# Fitting an antibody to a cytochrome c oxidase copper chaperone

How does an antibody grip a small protein whose surface mixes charged side chains with hydrophobic ones? Burying a hydrophobic patch is favorable, but burying a charge without a partner is costly. A eukaryotic cytochrome c oxidase copper chaperone poses this problem.

Target: MAGKEPTSTKANGTEGPVLGKSGKRICCSCPTTKKARDLCVVNKGEDHCKDVIEAHKACLRSEGFTVK

Starting antibody Fv: VH: QVQLVQSGAEVKKPGSSVKVSCKASGGGRTFVLSFYSWVRQAPGQGLEWMGGILPILDLDNYAQKFQGRVTITADESTSTAYMELSSLRSEDTAVYYCARLTDTDTLDVWGQGTTVTVSS VL: DIQMTQSPSSVSTSVGDRVTITCRASQDIDINLAWYQQKPGKAPKLLIYDASTLQSGVPSRFSGSGSGTDFTLTISTLQPEDFATYYCQQNLGLPYTFGGGTKVDIK

Backbone model:
């Protein structure tokens, strides 16, 4: 959509691809770091998982997603 | 399994705001790992996706139609997502659903719906 | 936005009939299509995702087919509990969009 902001990313209306470089949606991209994040969050709670959360975000950014 | 329970019906005047809650139960810490969407349905009409939130990434998305009027948030401590719609008009009268997205971006668990009536 | 055009808008039919509902996307969405069933006063229920994959617990009389722009939901032998409104939804891109619905009524 020309000049239109997609609603796939937060707040400032920042655009990002629907699919990452691997051809997967953001929910499902970066499976290794996603699994590590999910296991940490389930076992310890989000507040104790900042490093693995950031590692997953870094992988998502390398896939082309706009992630804070 | 996960259940979504929404706040009760609301009657609102034009120009005001409404904030609907959606409490997830049965999922434990998985709440922050799931994407929660809001879908509305005007009387006798079809379904309209409004936006959603993935709390772990602090990622909220909105349909452009609702740009500037909708705010979607999540409270991890209560496992509750919220949708606030401002500057209400009569055409915002609808049932508002929250629903959880799967890894295939489909809505597999739905709340019971919250009726919002906007009348002058 | 990707527009989803659903037809027919309604159908009157009988228990035991075969029902076919179609959905057309305004652009190629590959297999990124879901089907939902909604009964009056209730939330929609997911039936099919990825165009043809049945959601767990959904009876095998429901089937989906298609790719690209043209999709079909089929109920092979309609049961009394299948009288409802059916919606397709594309999930290739935001905003996710739904078809206008097909009401399946008792004749």
């Amino acid at each position: 959509m020309a000049g239109k902001e997609p609603t796939s990313t937060k707040a400032n209306g920042t655009e990002g691809p629907v699919l990452g470089k691997s051809g997967k949606r953001i929910c499902c991209s970066c499976p290794t770091t996603k699994k590590a994040r999910d296991l940490c969050v389930v076992n310890k709670g989000e507040d104790h998982c900042k490093d693995v959360i950031e590692a997953h975000k870094a992988c998502l950014r390398s896939e082309g997603f706009t992630v804070k | 399994q996960v259940q979504l329970v929404q706040s009760g019906a609301e009657v609102k005047k034009p120009g005001s705001s409404v904030k609907v809650s959606c409490k997830a139960s049965g999922g434990g810490r998985t709440f922050v790992l799931s994407f929660y969407s809001w879908v509305r349905q005007a009387p006798g009409q079809g379904l309209e996706w409004m936006g959603g939130i993935l709390p772990i990434l602090d990622l909220d998305n909105y349909a452009q139609k609702f740009q500037g009027r909708v705010t979607i948030t999540a409270d991890e401590s209560t496992s509750t997502a919220y949708m606030e719609l401002s500057s209400l008009r009569s055409e915002d009268t609808a049932v508002y659903y929250c629903a959880r997205l799967t890894d295939t971006d489909t809505l597999d668990v739905w709340g019971q719906g919250t009726t919002v009536t906007v009348s002058s | 936005d990707i527009q989803m055009t659903q037809s027919p808008s309604s159908v009157s039919t009988s228990v035991g009939d075969r029902v076919t509902i179609t959905c057309r996307a305004s652009q190629d969405i590959d297999i990124n299509l879901a089907w939902y069933q909604q009964k009056p006063g209730k939330a929609p229920k997911l039936l099919i995702y990825d165009a043809s994959t049945l959601q767990s617990g959904v009876p095998s009389r429901f089937s989906g087919s298609g790719s690209g722009t043209d999709f079909t939901l089929t109920i092979s032998t309609l049961q009394p509990e299948d009288f409802a409104t059916y919606y397709c939804q594309q999930n290739l891109g935001l905003p996710y969009t739904f078809g206008g619905g097909t009401k399946v009524d008792i004749k």

All structures and binding outcomes here are computed estimates, and none has been measured. H: and L: mark the antibody's heavy and light chains, each numbered sequentially, while unprefixed residues are the target's. Each design modifies the reference, the best design so far.

## 1. H:R29K + H:D105E

Q: H:Arg29 in CDR-H1 lies against Val41, Val42, Lys44 and Gly45 and hydrogen-bonds to the Val42 and Asn43 backbone. H:Asp105 in CDR-H3 salt-bridges Arg25. With these replacements, does the predicted hold change?

A: Not really, so the reference stays. The pose shifts and lysine loses the hydrogen bonds and Val41, while glutamate keeps the salt bridge. Preserving both charges may suffice here.

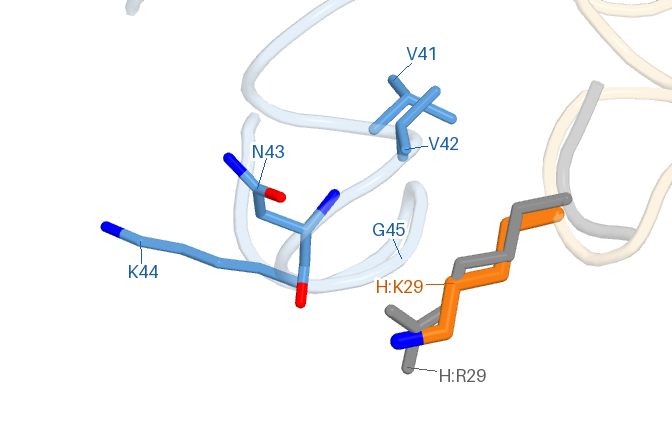
H:R29K beside Val41 through Gly45, with the old side chain gray, the new one orange and target residues blue. Here and below, any dashes link polar atoms that lie close in one sampled model; only those that persist from model to model count as bonds in the text.

## 2. H:L33F + H:L57F

Q: H:Leu33 rests on Asp38 and Val41, and H:Leu57 in CDR-H2 on Ile26, Lys57 and Leu60. Do two phenylalanines compromise predicted binding?

A: Yes, and no reliable pose emerges. One or both rings may fit poorly against the target's helices.

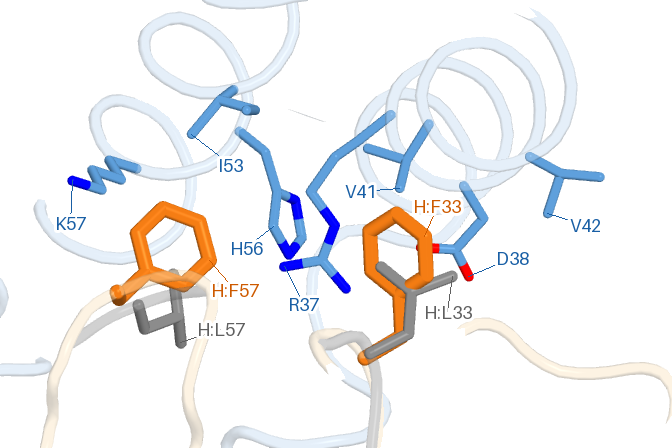
H:L33F + H:L57F overlaid near Asp38, Val41, Ile53 and Lys57.

## 3. H:L33I + H:T104G + H:D105F + L:S52D

Q: H:Leu33 meets Asp38 and Val41, H:Thr104 grazes Arg25, H:Asp105 pairs with Arg25, and L:Ser52 has no steady partner. Is the predicted binder stronger or weaker?

A: Stronger, and it becomes the reference. In a shifted pose, H:Ile33 keeps both partners and H:Phe105 covers Arg25 and Cys27. H:Gly104 still grazes Arg25, L:Asp52 stays free, and H:Ile56 leaves Glu46. Aromatic packing may outweigh the lost salt bridge, though no replacement is isolated.

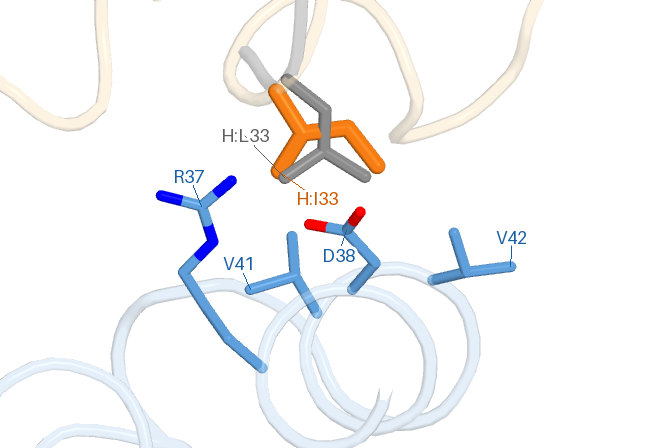
H:L33I beside Arg37, Asp38, Val41 and Val42.

## 4. H:I33T + H:F105H

Q: H:Ile33 packs against Asp38 and Val41, and H:Phe105 against Arg25 and Cys27. What binding outcome is predicted?

A: Severely impaired binding, without a dependable pose. Both replacements add polarity, probably weakening hydrophobic packing.

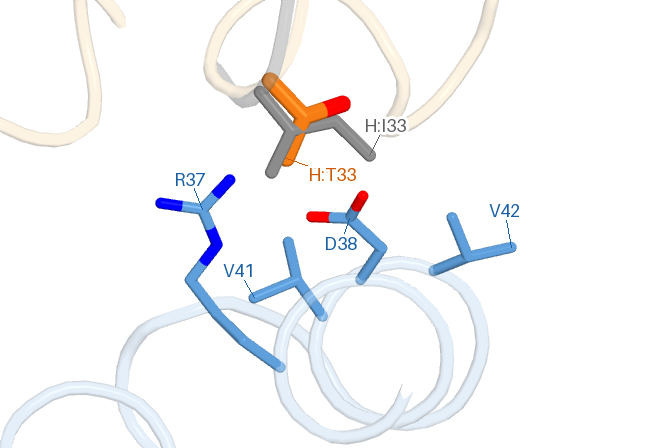
H:I33T overlaid near Asp38 and Val41.

## 5. H:R29K + H:D103K + H:F105D + L:Y96L

Q: H:Arg29 bonds to the Val42 and Asn43 backbone, H:Asp103 salt-bridges Lys34, H:Phe105 covers Arg25 and Cys27, and L:Tyr96 brushes Arg25. Does predicted binding go down?

A: Yes. H:Lys29 keeps only Lys44 and Gly45, and the other three lose steady contact. Placing a positive charge near Lys34 plausibly contributes.

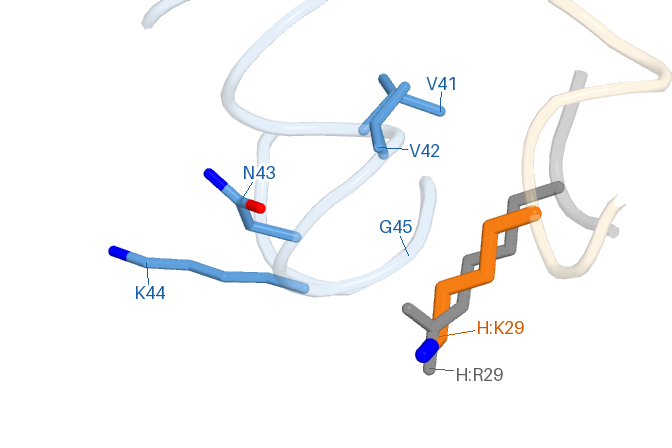
H:R29K beside Val42, Asn43, Lys44 and Gly45.

## 6. H:V32Y + H:L57W

Q: H:Val32 skims Val41 and Glu46, while H:Leu57 sits on Ile26, Lys57 and Leu60. With aromatics here, does the modelled hold change?

A: Yes, it weakens greatly, and the pose is uncertain. The large rings may crowd the interface.

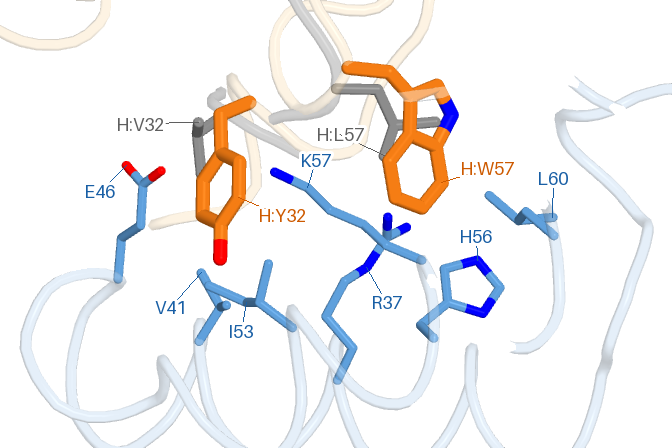
H:V32Y + H:L57W overlaid near Val41, Glu46, Lys57 and Leu60.

## 7. L:N32F + L:L92F

Q: L:Asn32 in CDR-L1 now only brushes Arg25, and L:Leu92 in CDR-L3 brushes Leu19 and Arg25. Do these replacements compromise predicted binding?

A: No, they strengthen it, giving a new reference. L:Phe32 packs against Arg25, and L:Phe92 against Val18 and Leu19. H:Gly104 gains a backbone hydrogen bond to Arg25 and H:Ile56 regains Glu46, although H:Leu57 and H:Leu59 leave Ile26. The rings probably fill loosely occupied space along this target loop.

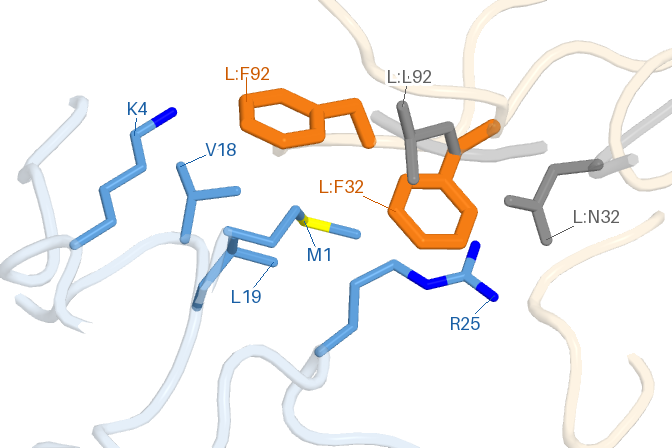
L:N32F + L:L92F beside Val18, Leu19 and Arg25.

## 8. H:N61S + L:L94S

Q: H:Asn61 in CDR-H2 lies against Asn12, and L:Leu94 has no steady partner. Do two serines make a stronger or weaker predicted binder?

A: Much weaker. The pose shifts, with H:Ser61 grazing Ala11 and L:Ser94 grazing Thr14. These small contact changes hardly explain the drop.

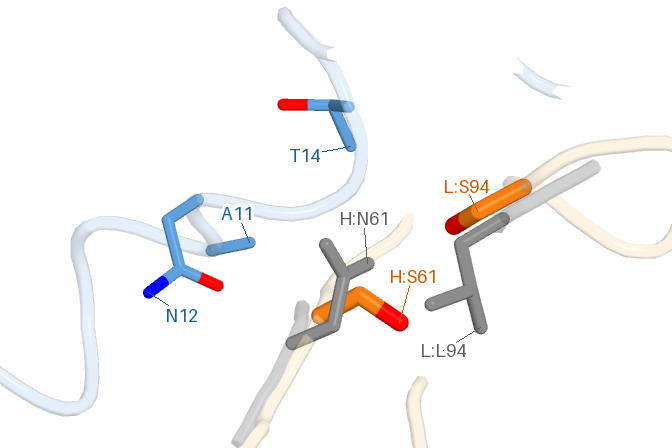
H:N61S + L:L94S near Ala11, Asn12 and Thr14.

## 9. H:V32L + H:N61Y

Q: H:Val32 skims Val41 and Glu46, and H:Asn61 meets Asn12. How does modelled binding fare with larger side chains?

A: It is badly impaired, with no trustworthy pose. Either replacement might disturb the shape of its loop.

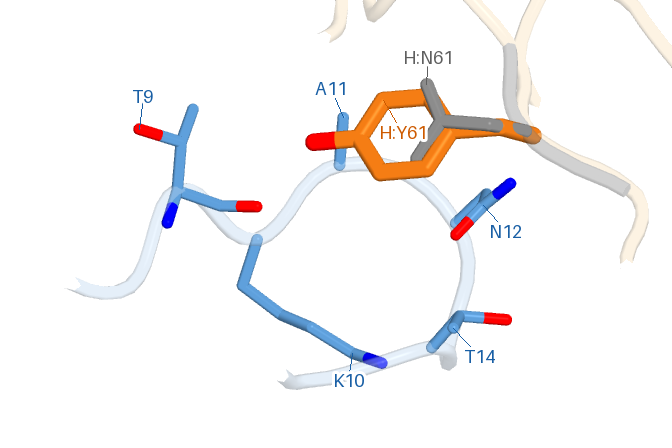
H:N61Y overlaid near Ala11, Asn12 and Thr14.

## 10. H:V32G + L:F92N

Q: H:Val32 lightly meets Val41 and Glu46, while L:Phe92 covers Val18 and Leu19. Does predicted binding fall?

A: Yes, steeply. H:Gly32 has no steady contact, L:Asn92 only grazes Val18 and Arg25, and H:Arg29 leaves Gly45. Lost hydrophobic cover and a floppier CDR-H1 are both plausible causes.

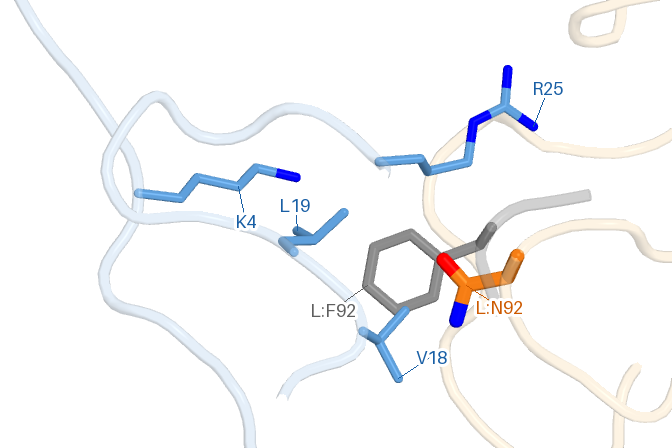
L:F92N beside Val18, Leu19 and Arg25.

## 11. L:F32L + L:G93W

Q: L:Phe32 rests on Arg25, and L:Gly93 brushes Val18. Is the antibody expected to hold on differently?

A: Yes, far more weakly, and in a different pose. L:Leu32 skims Cys27, Cys28 and Lys34, while L:Trp93 lands on Ala2, Gly3, Asp38, Val41 and Val42. These new contacts apparently cannot replace the earlier arrangement.

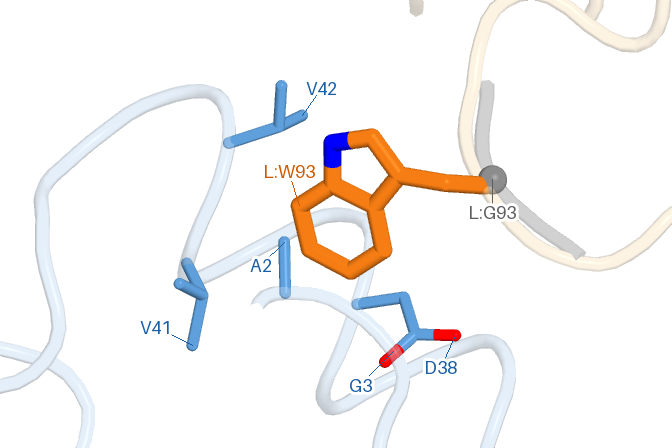
L:G93W overlaid near Ala2, Gly3, Asp38, Val41 and Val42.

## 12. H:L57T + L:L94F

Q: H:Leu57 packs against Lys57 and Leu60, and L:Leu94 has no steady partner. Is predicted binding compromised?

A: Yes, severely, and no pose is convincing. Threonine may be too short and polar for this patch, though L:Phe94 could also interfere.

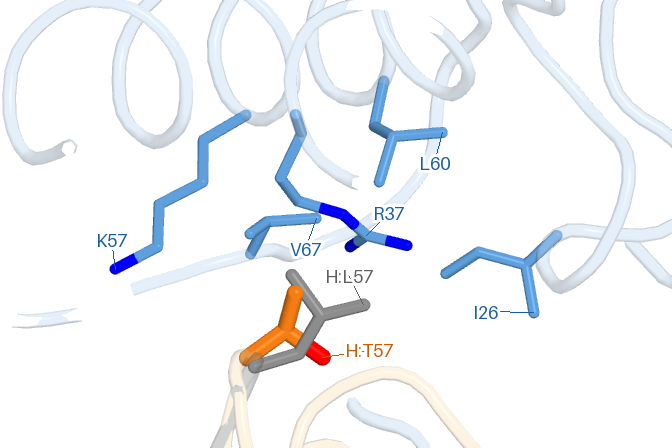
H:L57T near Ile26, Lys57, Leu60 and Val67.

## 13. H:I33G + H:L57F

Q: H:Ile33 meets Asp38 and Val41, and H:Leu57 meets Lys57 and Leu60. Would you expect a stronger or weaker binder?

A: The prediction is much weaker, with the pose unresolved. Glycine removes a packing side chain, and a flat ring may not substitute for branched leucine.

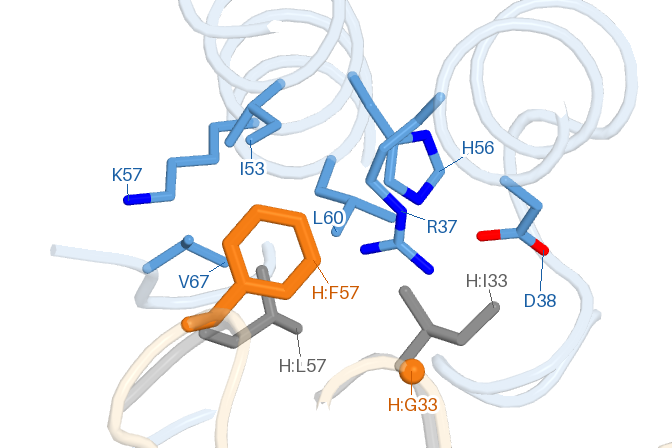
H:I33G + H:L57F overlaid near Asp38, Lys57 and Leu60.

## 14. H:F105W + L:F32R

Q: H:Phe105 now lies on Ile26 and Cys27, and L:Phe32 on Arg25. What is the computed outcome?

A: Impaired binding. The pose shifts, H:Trp105 moves to Cys27 and Cys28, and L:Arg32 finds no steady partner, perhaps repelled by Arg25. H:Leu57 regains Ile26, but H:Gly104 loses its hydrogen bond, L:Phe92 leaves Val18 and H:Ile56 leaves Glu46.

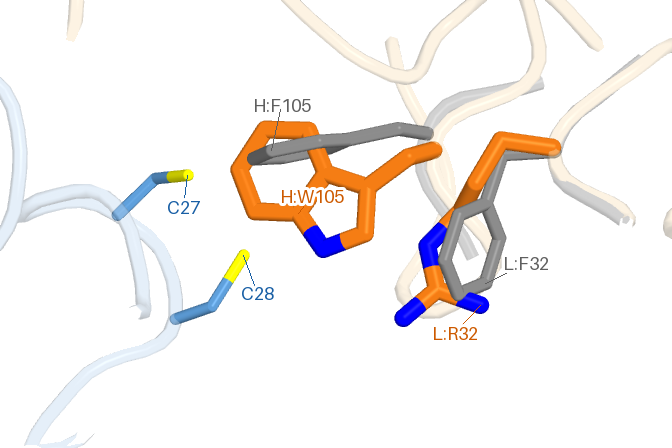
H:F105W + L:F32R overlaid, with Cys27 and Cys28 drawn.

## 15. H:V32P + L:L94S

Q: H:Val32 skims Val41 and Glu46, and L:Leu94 lacks steady contact. Does predicted binding go down?

A: No, it goes up, and this becomes the reference. H:Pro32 skims the same residues, L:Ser94 stays free, and H:Arg29 leaves Gly45. The contacts do not explain the gain, but proline may stiffen CDR-H1 in a useful shape.

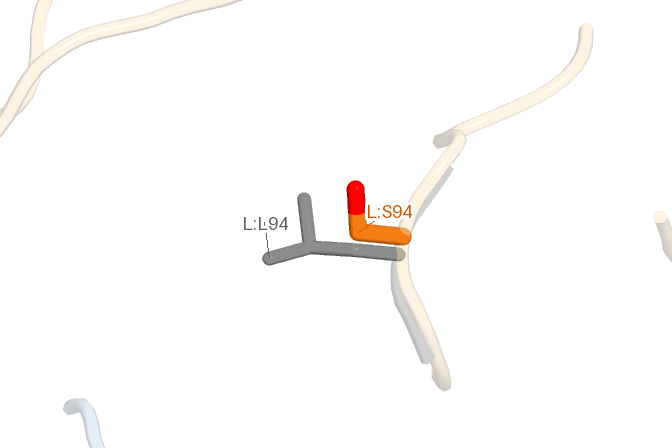
L:L94S, with no target residue close enough to draw.

## 16. H:I33L + H:N61S

Q: H:Ile33 rests on Asp38 and Val41, while H:Asn61 now has no steady partner. Does the modelled hold change?

A: Yes, it weakens sharply, leaving no reliable pose. Leucine served at H:33 originally, and H:N61S also appeared in design 8, so the serine is a suspect, possibly through loop shape. Neither replacement is tested alone.

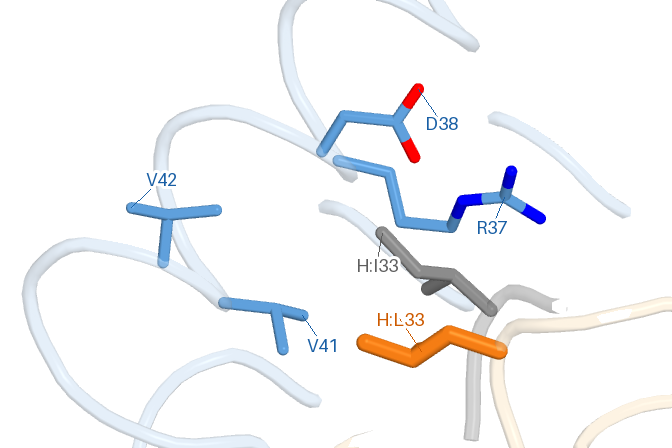
H:I33L beside Asp38, Val41 and Val42.

## 17. H:N61D + H:D103S + H:G104I + L:F32Y

Q: H:Asn61 is free, H:Asp103 pairs with Lys34, H:Gly104 hydrogen-bonds to Arg25 through its backbone, and L:Phe32 covers Arg25. Do these replacements compromise predicted binding?

A: Yes, heavily, and the pose is uncertain. Serine cannot form the salt bridge and isoleucine may strain CDR-H3, but the four effects cannot be separated.

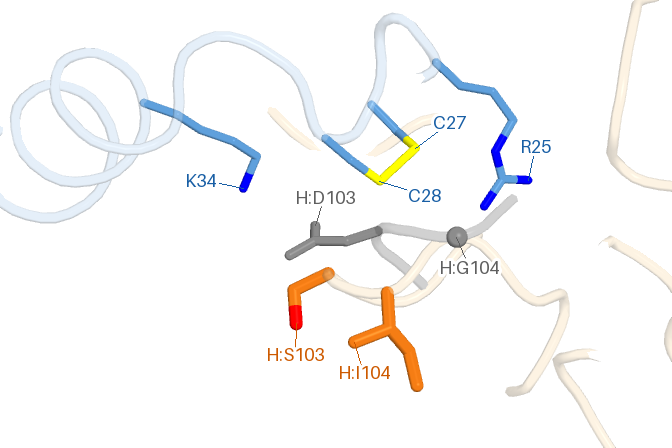
H:D103S + H:G104I overlaid near Arg25, Cys27, Cys28 and Lys34.

## 18. H:R29Y + H:L57F

Q: H:Arg29 lies on Val42 and Lys44 and bonds to the Val42 and Asn43 backbone. H:Leu57 meets Lys57 and Leu60. Is the predicted binder stronger or weaker?

A: Much weaker, with no dependable pose. Tyrosine lacks arginine's multiple hydrogen-bond donors, and phenylalanine may again fit poorly at H:57.

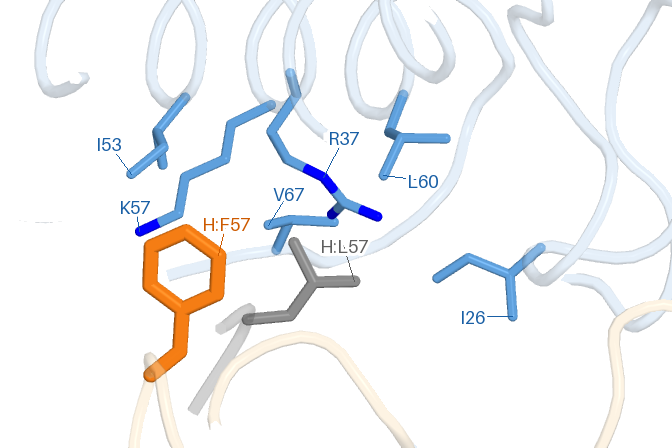
H:L57F overlaid near Ile53, Lys57, Leu60 and Val67.

## What the target wants

Design 15 is the best overall, predicted to bind far better than the start, with moderate confidence in its interface. It carries H:V32P + H:L33I + H:T104G + H:D105F + L:N32F + L:S52D + L:L92F + L:L94S.

Final sequence: VH: QVQLVQSGAEVKKPGSSVKVSCKASGGGRTFPISFYSWVRQAPGQGLEWMGGILPILDLDNYAQKFQGRVTITADESTSTAYMELSSLRSEDTAVYYCARLTDGFTLDVWGQGTTVTVSS VL: DIQMTQSPSSVSTSVGDRVTITCRASQDIDIFLAWYQQKPGKAPKLLIYDADTLQSGVPSRFSGSGSGTDFTLTISTLQPEDFATYYCQQNFGSPYTFGGGTKVDIK

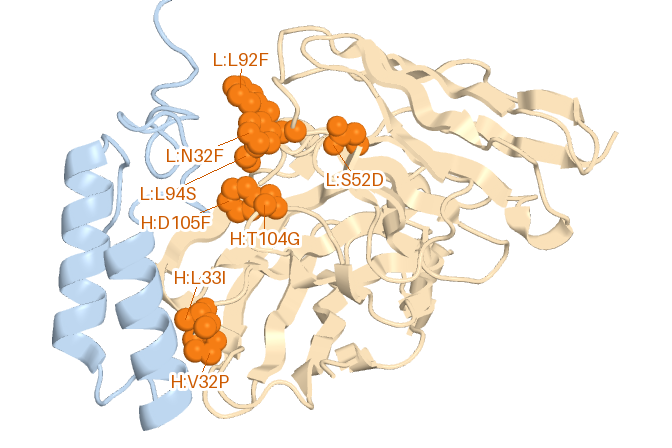
The final complex, with the target pale blue, the antibody pale orange and changed side chains as orange spheres.

Along the target's loop, the predictions favor phenylalanines: L:92 on Val18 and Leu19, L:32 on Arg25, and H:105 on Ile26 and Cys27. The backbones of H:Gly104 and L:Asn91 also hydrogen-bond to Arg25.

Against the helices, they favor branched aliphatic side chains: H:Ile33 on Asp38 and Val41, H:Ile56 on Arg37, Glu46 and Ile53, and H:Leu57 on Lys57 and Leu60. Proline appears to suit H:32. Polar anchors complete the modelled interface, with H:Arg29 bonding to the Val42 and Asn43 backbone, H:Asp103 pairing with Lys34, and H:Asp58 with Lys68.

The predictions disfavor replacing H:Leu57 or H:Asn61, trading the three phenylalanines for polar residues, and placing positive charge beside Arg25 or Lys34. Because replacements always come in combination, each of these preferences remains an inference.